# Editing a minibinder against an Smr/MutS family protein

Nonpolar side chains lie among acidic and basic ones at this site on an Smr/MutS family protein from Chitinophagaceae. A binder, here a helical one of 79 residues, must cover that mixed surface without paying too much to strip water from its charges.

Target sequence: MAKIKVDLHDIYNNSKAIDNALMQAFEEAIEKKISEVEIIPGKGSGQLKKKVQRFLHLPHIKPLYHRIENDSKNFGRLFVYFKF

Starting binder: MKILDEFIELIKELGFSDEQVSIFREYLEKIYKKYKVDNDRDYTYLAFFLYEYLKENGLEEEAKILMKLIKKLYKKFNQ

All structures and outcomes here are computed predictions, unverified by experiment. Each variant is made from the incumbent, the best design so far, and compared with it. Residues are the binder's unless assigned to the target.

## Isoleucine in place of Tyr35, glutamate in place of Lys71

Problem: Say whether these edits, in helices 2 and 4, hurt or help binding.

Solution: They are predicted to help, and the variant becomes the incumbent. The starting binder has no reliable placement. Now Ile35 rests against target Ile30 and makes a backbone hydrogen bond to target Lys33, while Glu71 meets target Pro59. Either edit could be responsible.

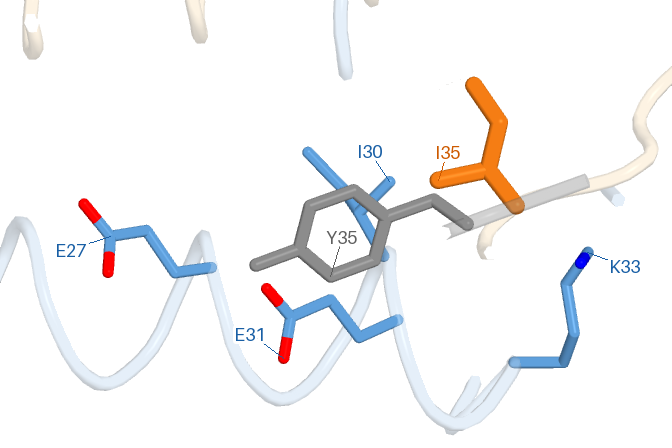
Isoleucine (orange) in place of Tyr35 (gray), with target Glu27, Ile30, Glu31 and Lys33 in blue. Only one of the repeated predictions is pictured each time, with dashes for its possible hydrogen bonds; only those that persist from model to model count as bonds in the text.

## Methionine in place of Ile35, glutamine in place of Arg41

Problem: State whether this pair is favourable or unfavourable for binding.

Solution: Unfavourable, by prediction. Met35 keeps isoleucine's contacts. In helix 3, however, Arg41 hydrogen-bonds to the target backbone at Pro63, Leu64 and Tyr65, whereas the shorter glutamine only grazes that region, a plausible cause.

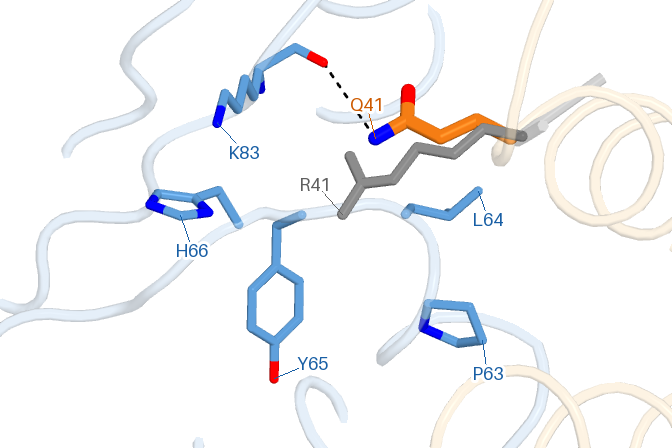
Glutamine in place of Arg41, with target Pro63, Leu64, Tyr65 and Lys83.

## Leucine in place of Ile35, tyrosine in place of Arg41

Problem: Would you expect these edits to help the binder engage the target?

Solution: No, they are expected to hinder engagement. Leu35 also preserves isoleucine's contacts, but Tyr41 finds no lasting partner. Arginine's lost hydrogen bonds again seem the likelier cost.

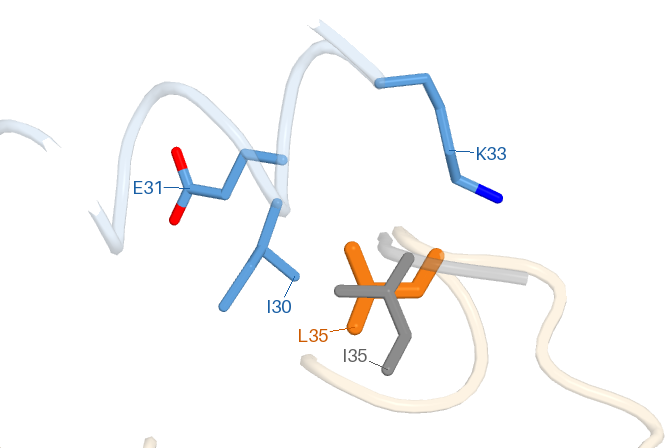
Leucine in place of Ile35, with target Ile30, Glu31 and Lys33.

## Isoleucine in place of Thr44, leucine in place of Met67

Problem: Do these edits, in helices 3 and 4, favour binding or disfavour it?

Solution: They strongly favour predicted binding, and both are carried forward. Position 44 still touches target Pro63, and position 67 target Pro59 and His60. Elsewhere, Tyr45 gains a hydrogen bond to the target's Leu64 backbone and Ile70 reaches target Pro63, while Ile35 loses its hydrogen bond and Arg41 loses two. Isoleucine may suit the nonpolar proline ring better than threonine, though neither edit is isolated.

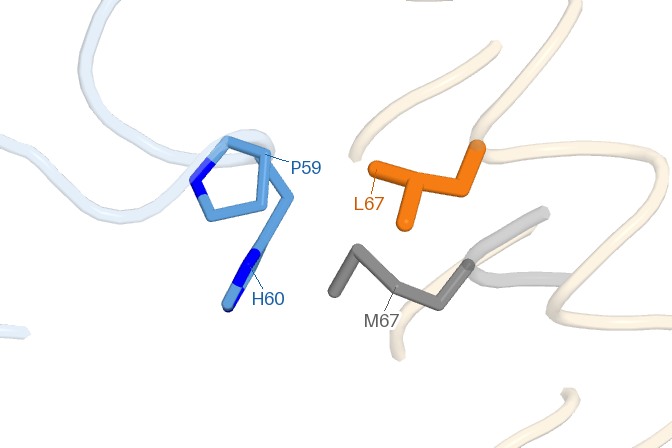
Leucine in place of Met67, with target Pro59 and His60.

## Phenylalanine in place of Leu67, valine in place of Tyr74

Problem: Are these helix 4 edits a good or bad idea for binding?

Solution: A bad idea; predicted binding drops. Both positions keep their target partners, Pro59 and His60 for 67 and Pro63 for 74. Despite gains elsewhere, the newly acquired Tyr45 and Ile70 contacts disappear, suggesting that the altered bulk disturbs the fit.

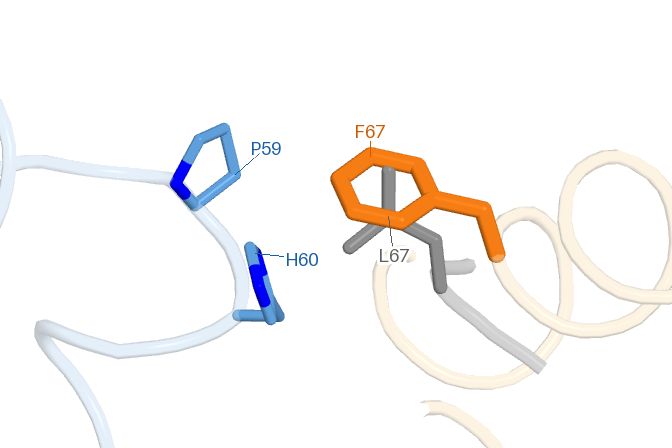
Phenylalanine in place of Leu67, with target Pro59 and His60.

## Valine in place of Ile44, serine in place of Phe49

Problem: Say whether these helix 3 edits hurt or help binding.

Solution: They hurt predicted binding badly, leaving no dependable pose. In the incumbent, Ile44 covers target Pro63, and Phe49 target Glu27 and Ile30. Shrinking both probably removes too much nonpolar surface.

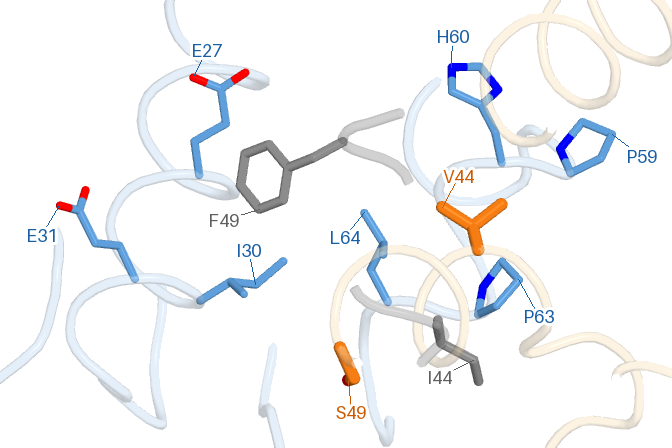
Valine and serine in place of Ile44 and Phe49, with target Glu27, Ile30 and Pro63.

## Alanine in place of Leu67

Problem: State whether this edit is favourable or unfavourable for binding.

Solution: Favourable, as modelled, giving a new incumbent. Ala67 leaves target Pro59 but stays against His60. Lys34 trades its salt bridge with target Glu31 for a backbone hydrogen bond to target Lys33, and Val37 settles onto target Lys33 and Phe84. The smaller side chain may let the whole binder seat better.

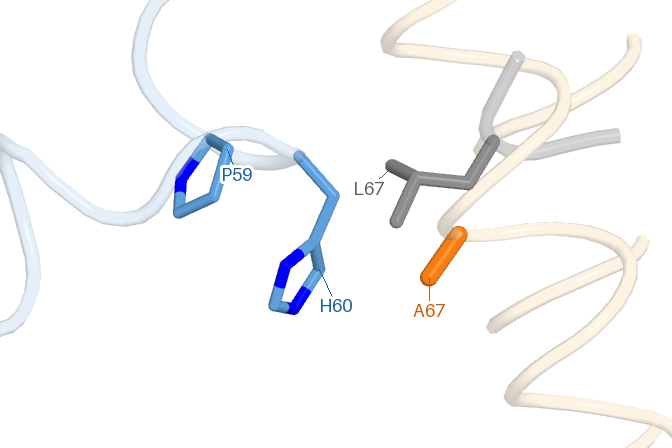
Alanine in place of Leu67, with target Pro59 and His60.

## Valine in place of Leu14, phenylalanine in place of Lys33

Problem: Would you expect these edits, in binder helices 1 and 2, to help engagement?

Solution: No, they are predicted to hinder it. Neither position holds a target contact before or after, yet Lys34 and Val37 lose their new interactions. The effect appears indirect, and its origin is unclear.

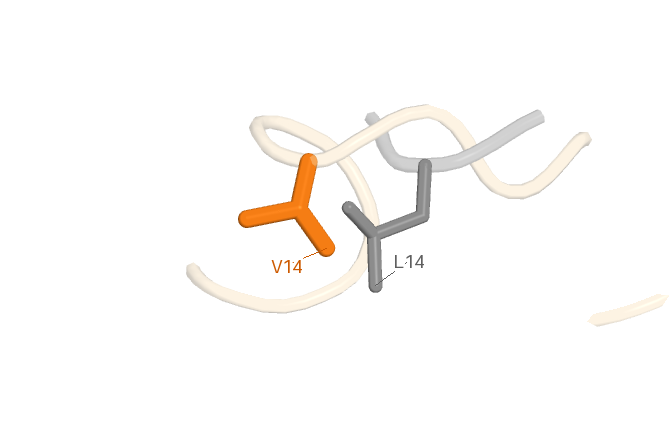
Valine in place of Leu14, with no target residue near enough to draw.

## Histidine in place of Lys34, leucine in place of Phe48

Problem: Does this pair, in helices 2 and 3, favour binding or disfavour it?

Solution: It strongly disfavours predicted binding, and placement becomes uncertain. Phe48 spans target Met23, Glu27, Ile30 and Leu64, a patch leucine may be too small to fill. Replacing the hydrogen-bonded Lys34 could also contribute.

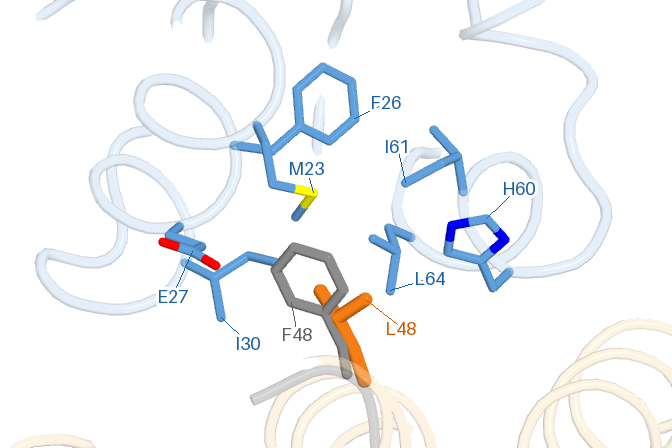
Leucine in place of Phe48, with target Met23, Glu27, Ile30 and Leu64.

## Glutamine in place of Glu52

Problem: Is this helix 3 edit a good or bad idea for binding?

Solution: A bad idea; computed binding drops sharply. Gln52 still touches target Met23 and replaces a like-charge approach to target Glu27 with a hydrogen bond. That looks beneficial, so local contacts do not explain the result. Farther away, Lys34 returns to target Glu31, and Val37 leaves target Lys33 and Phe84.

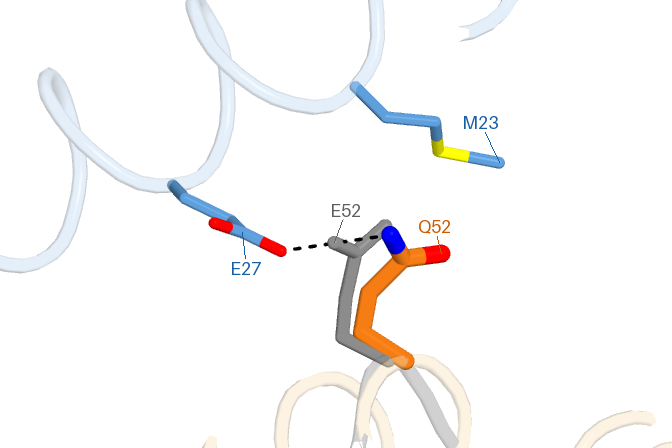
Glutamine in place of Glu52, with target Met23 and Glu27.

## Glutamate in place of Tyr45, leucine in place of Ala67

Problem: Say whether these edits hurt or help binding.

Solution: They are predicted to hurt greatly, and no convincing complex emerges. Tyr45 lies against target Ile30, Leu64 and Phe84, where burying a carboxylate is probably costly. Leu67 reverses an earlier gain but has supported a pose before, which casts more suspicion on glutamate.

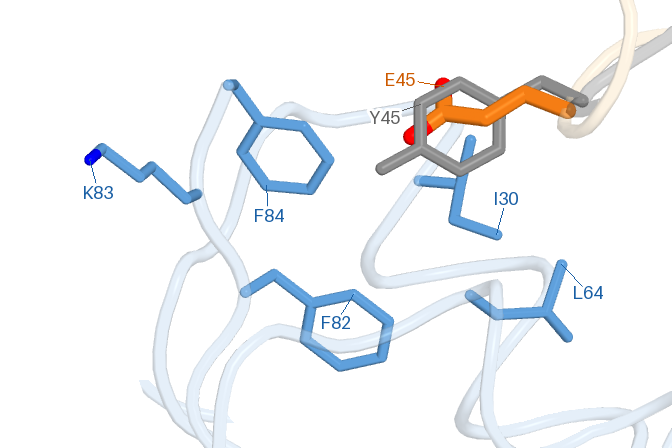
Glutamate in place of Tyr45, overlaid on the incumbent's pose, with target Ile30, Leu64 and Phe84.

## Leucine in place of Ile31, proline in place of Glu52

Problem: State whether this pair is favourable or unfavourable for binding.

Solution: Very unfavourable, by prediction, with no trustworthy placement. Ile31, in helix 2, only brushes target Glu31, while Glu52 meets target Met23. Proline lacks a backbone amide hydrogen and may distort helix 3, which carries much of the interface.

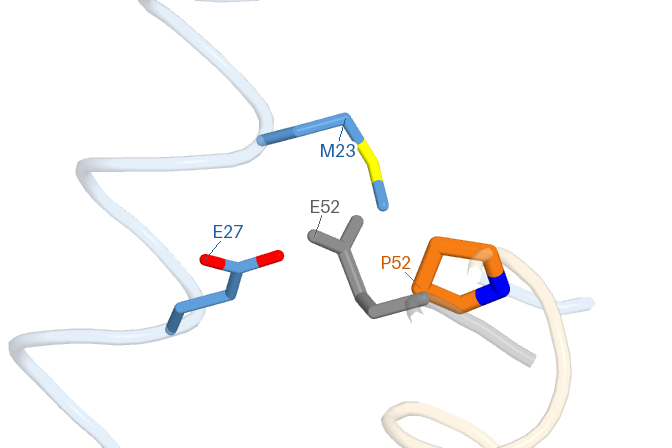
Proline in place of Glu52, with target Met23 and Glu27.

## Asparagine in place of Phe49, threonine in place of Glu52

Problem: Would you expect these edits to help engagement?

Solution: No, they are expected to hinder it severely. Phe49 covers target Glu27, Ile30 and Glu31, whereas asparagine scarcely reaches Glu27. Thr52 hydrogen-bonds to that glutamate, but Ile35 loses target Ile30. The new bond apparently cannot repay the lost packing.

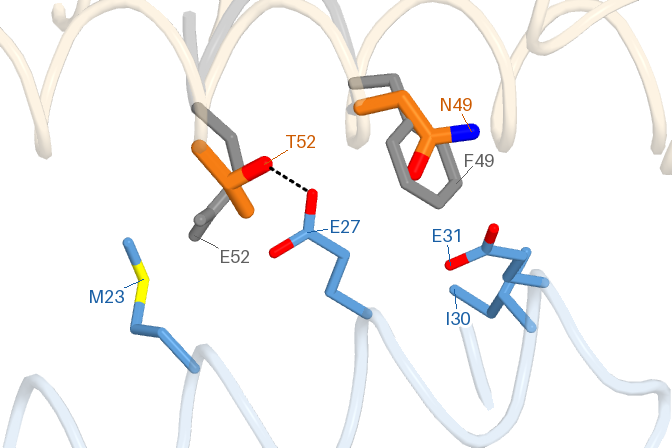
Asparagine and threonine in place of Phe49 and Glu52, with target Met23, Glu27, Ile30 and Glu31.

## Serine in place of Phe49, asparagine in place of Ile70

Problem: Does this pair favour binding or disfavour it?

Solution: It heavily disfavours modelled binding, leaving the pose unresolved. Polar groups replace both the Phe49 ring and Ile70, which sets helix 4 against target His60 and Pro63. Either nonpolar loss could matter.

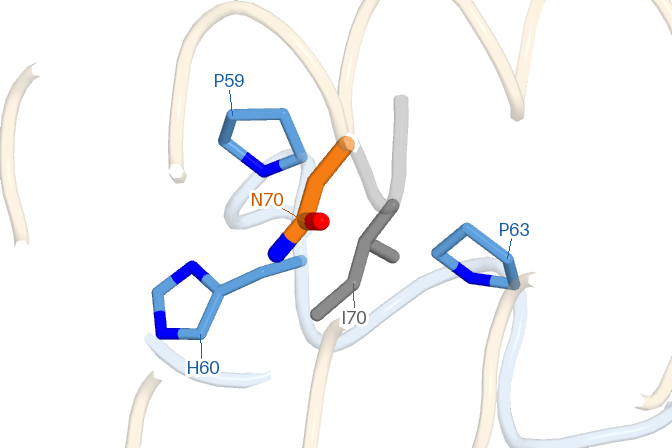
Asparagine in place of Ile70, with target Pro59, His60 and Pro63.

## Methionine in place of Lys34, histidine in place of Phe48

Problem: Are these edits a good or bad idea for binding?

Solution: A bad idea; predicted binding falls steeply, and no reliable pose remains. Histidine keeps a ring but may be too small and polar for target Met23, Ile30 and Leu64. Lys34 changes too, so the blame is again uncertain.

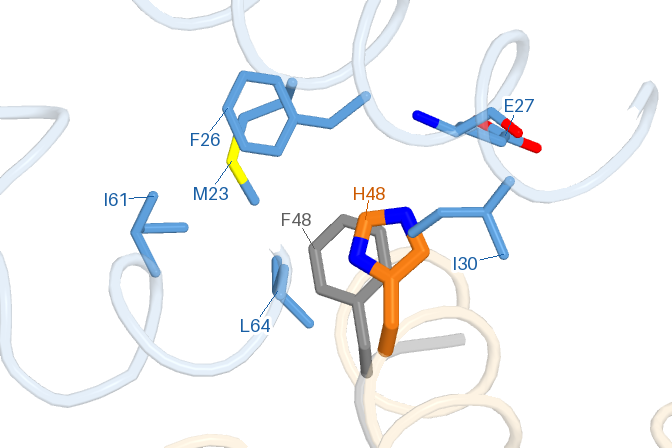
Histidine in place of Phe48, overlaid on the incumbent's pose, with target Met23, Ile30 and Leu64.

## Tyrosine in place of Val37

Problem: Say whether this loop edit hurts or helps binding.

Solution: It hurts predicted binding. Valine nestles against target Lys33 and Phe84; tyrosine instead contacts target Ile30 and hydrogen-bonds to its backbone. Lys34 also swaps its backbone bond for the salt bridge with target Glu31. The ring may be too bulky for valine's spot.

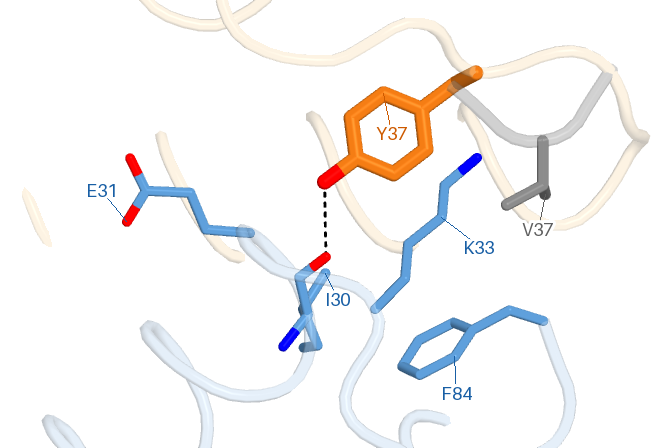
Tyrosine in place of Val37, with target Ile30, Glu31, Lys33 and Phe84.

## Serine in place of Arg41, aspartate in place of Tyr74

Problem: State whether this pair is favourable or unfavourable for binding.

Solution: Highly unfavourable, as computed, with no clear docking position. Arg41 only skims the target in this incumbent, so exchanging the Tyr74 ring on target Pro63 for a short, charged group may be the larger cost.

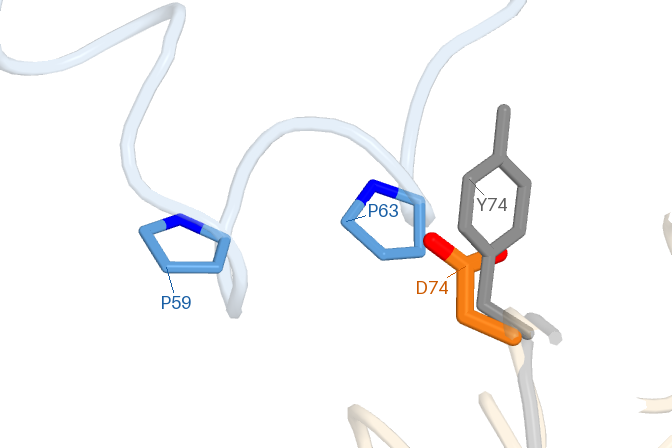
Aspartate in place of Tyr74, overlaid on the incumbent's pose, with target Pro59 and Pro63.

## Methionine in place of both Ile70 and Glu71

Problem: Would you expect these helix 4 edits to help engagement?

Solution: No, they are predicted to hinder it greatly. Position 70 exchanges target Pro63 for Leu64, while position 71 adds target Pro63. The binder shifts, losing the Lys34 backbone bond and Val37's contacts, perhaps because the flexible methionines encourage a different seating.

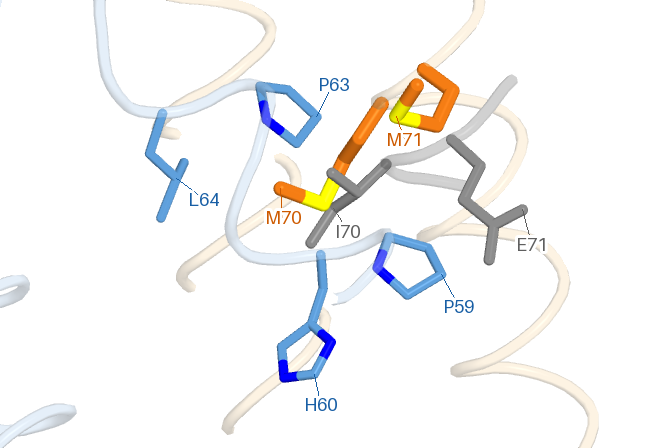
Methionine in place of Ile70 and Glu71, with target Pro59, His60, Pro63 and Leu64.

## What this target wants from a binder

The best design carries Ile35, Ile44, Ala67 and Glu71. It has a confidently modelled interface and is predicted to bind far better than the start.

Final sequence: MKILDEFIELIKELGFSDEQVSIFREYLEKIYKKIKVDNDRDYIYLAFFLYEYLKENGLEEEAKILAKLIEKLYKKFNQ

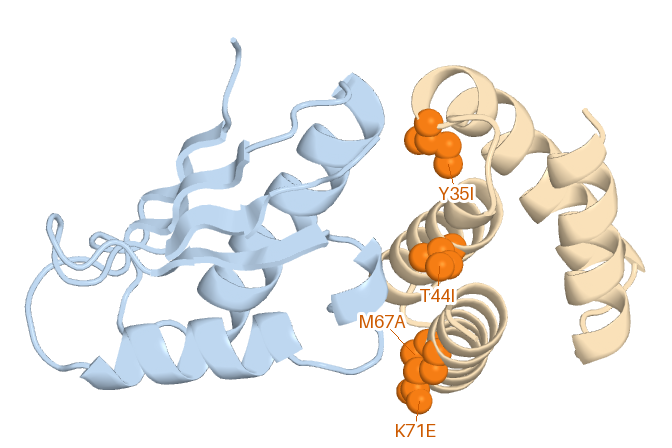
The final complex, with the target pale blue, the binder pale orange and side chains that differ from the start as orange spheres.

The predictions favour an aromatic face on helix 3, with Tyr45, Phe48 and Phe49 surrounding target Ile30, Tyr45 bonding to the target's Leu64 backbone, and Tyr51 bonding to target His60. They also favour nonpolar cover for target Pro63 from Ile44, Ile70 and Tyr74, with a small residue at 67 and Glu71 against target Pro59. Compact Ile35 and Val37 complete the edge where Lys34 makes its backbone bond to target Lys33.

The same predictions argue against small or polar replacements for the packing residues, extra bulk at 37 or 67, and proline within helix 3, although much of that evidence comes from paired edits. They favour keeping Glu52 despite the nearby target Glu27, a reminder to judge a new hydrogen bond by what happens across the whole interface.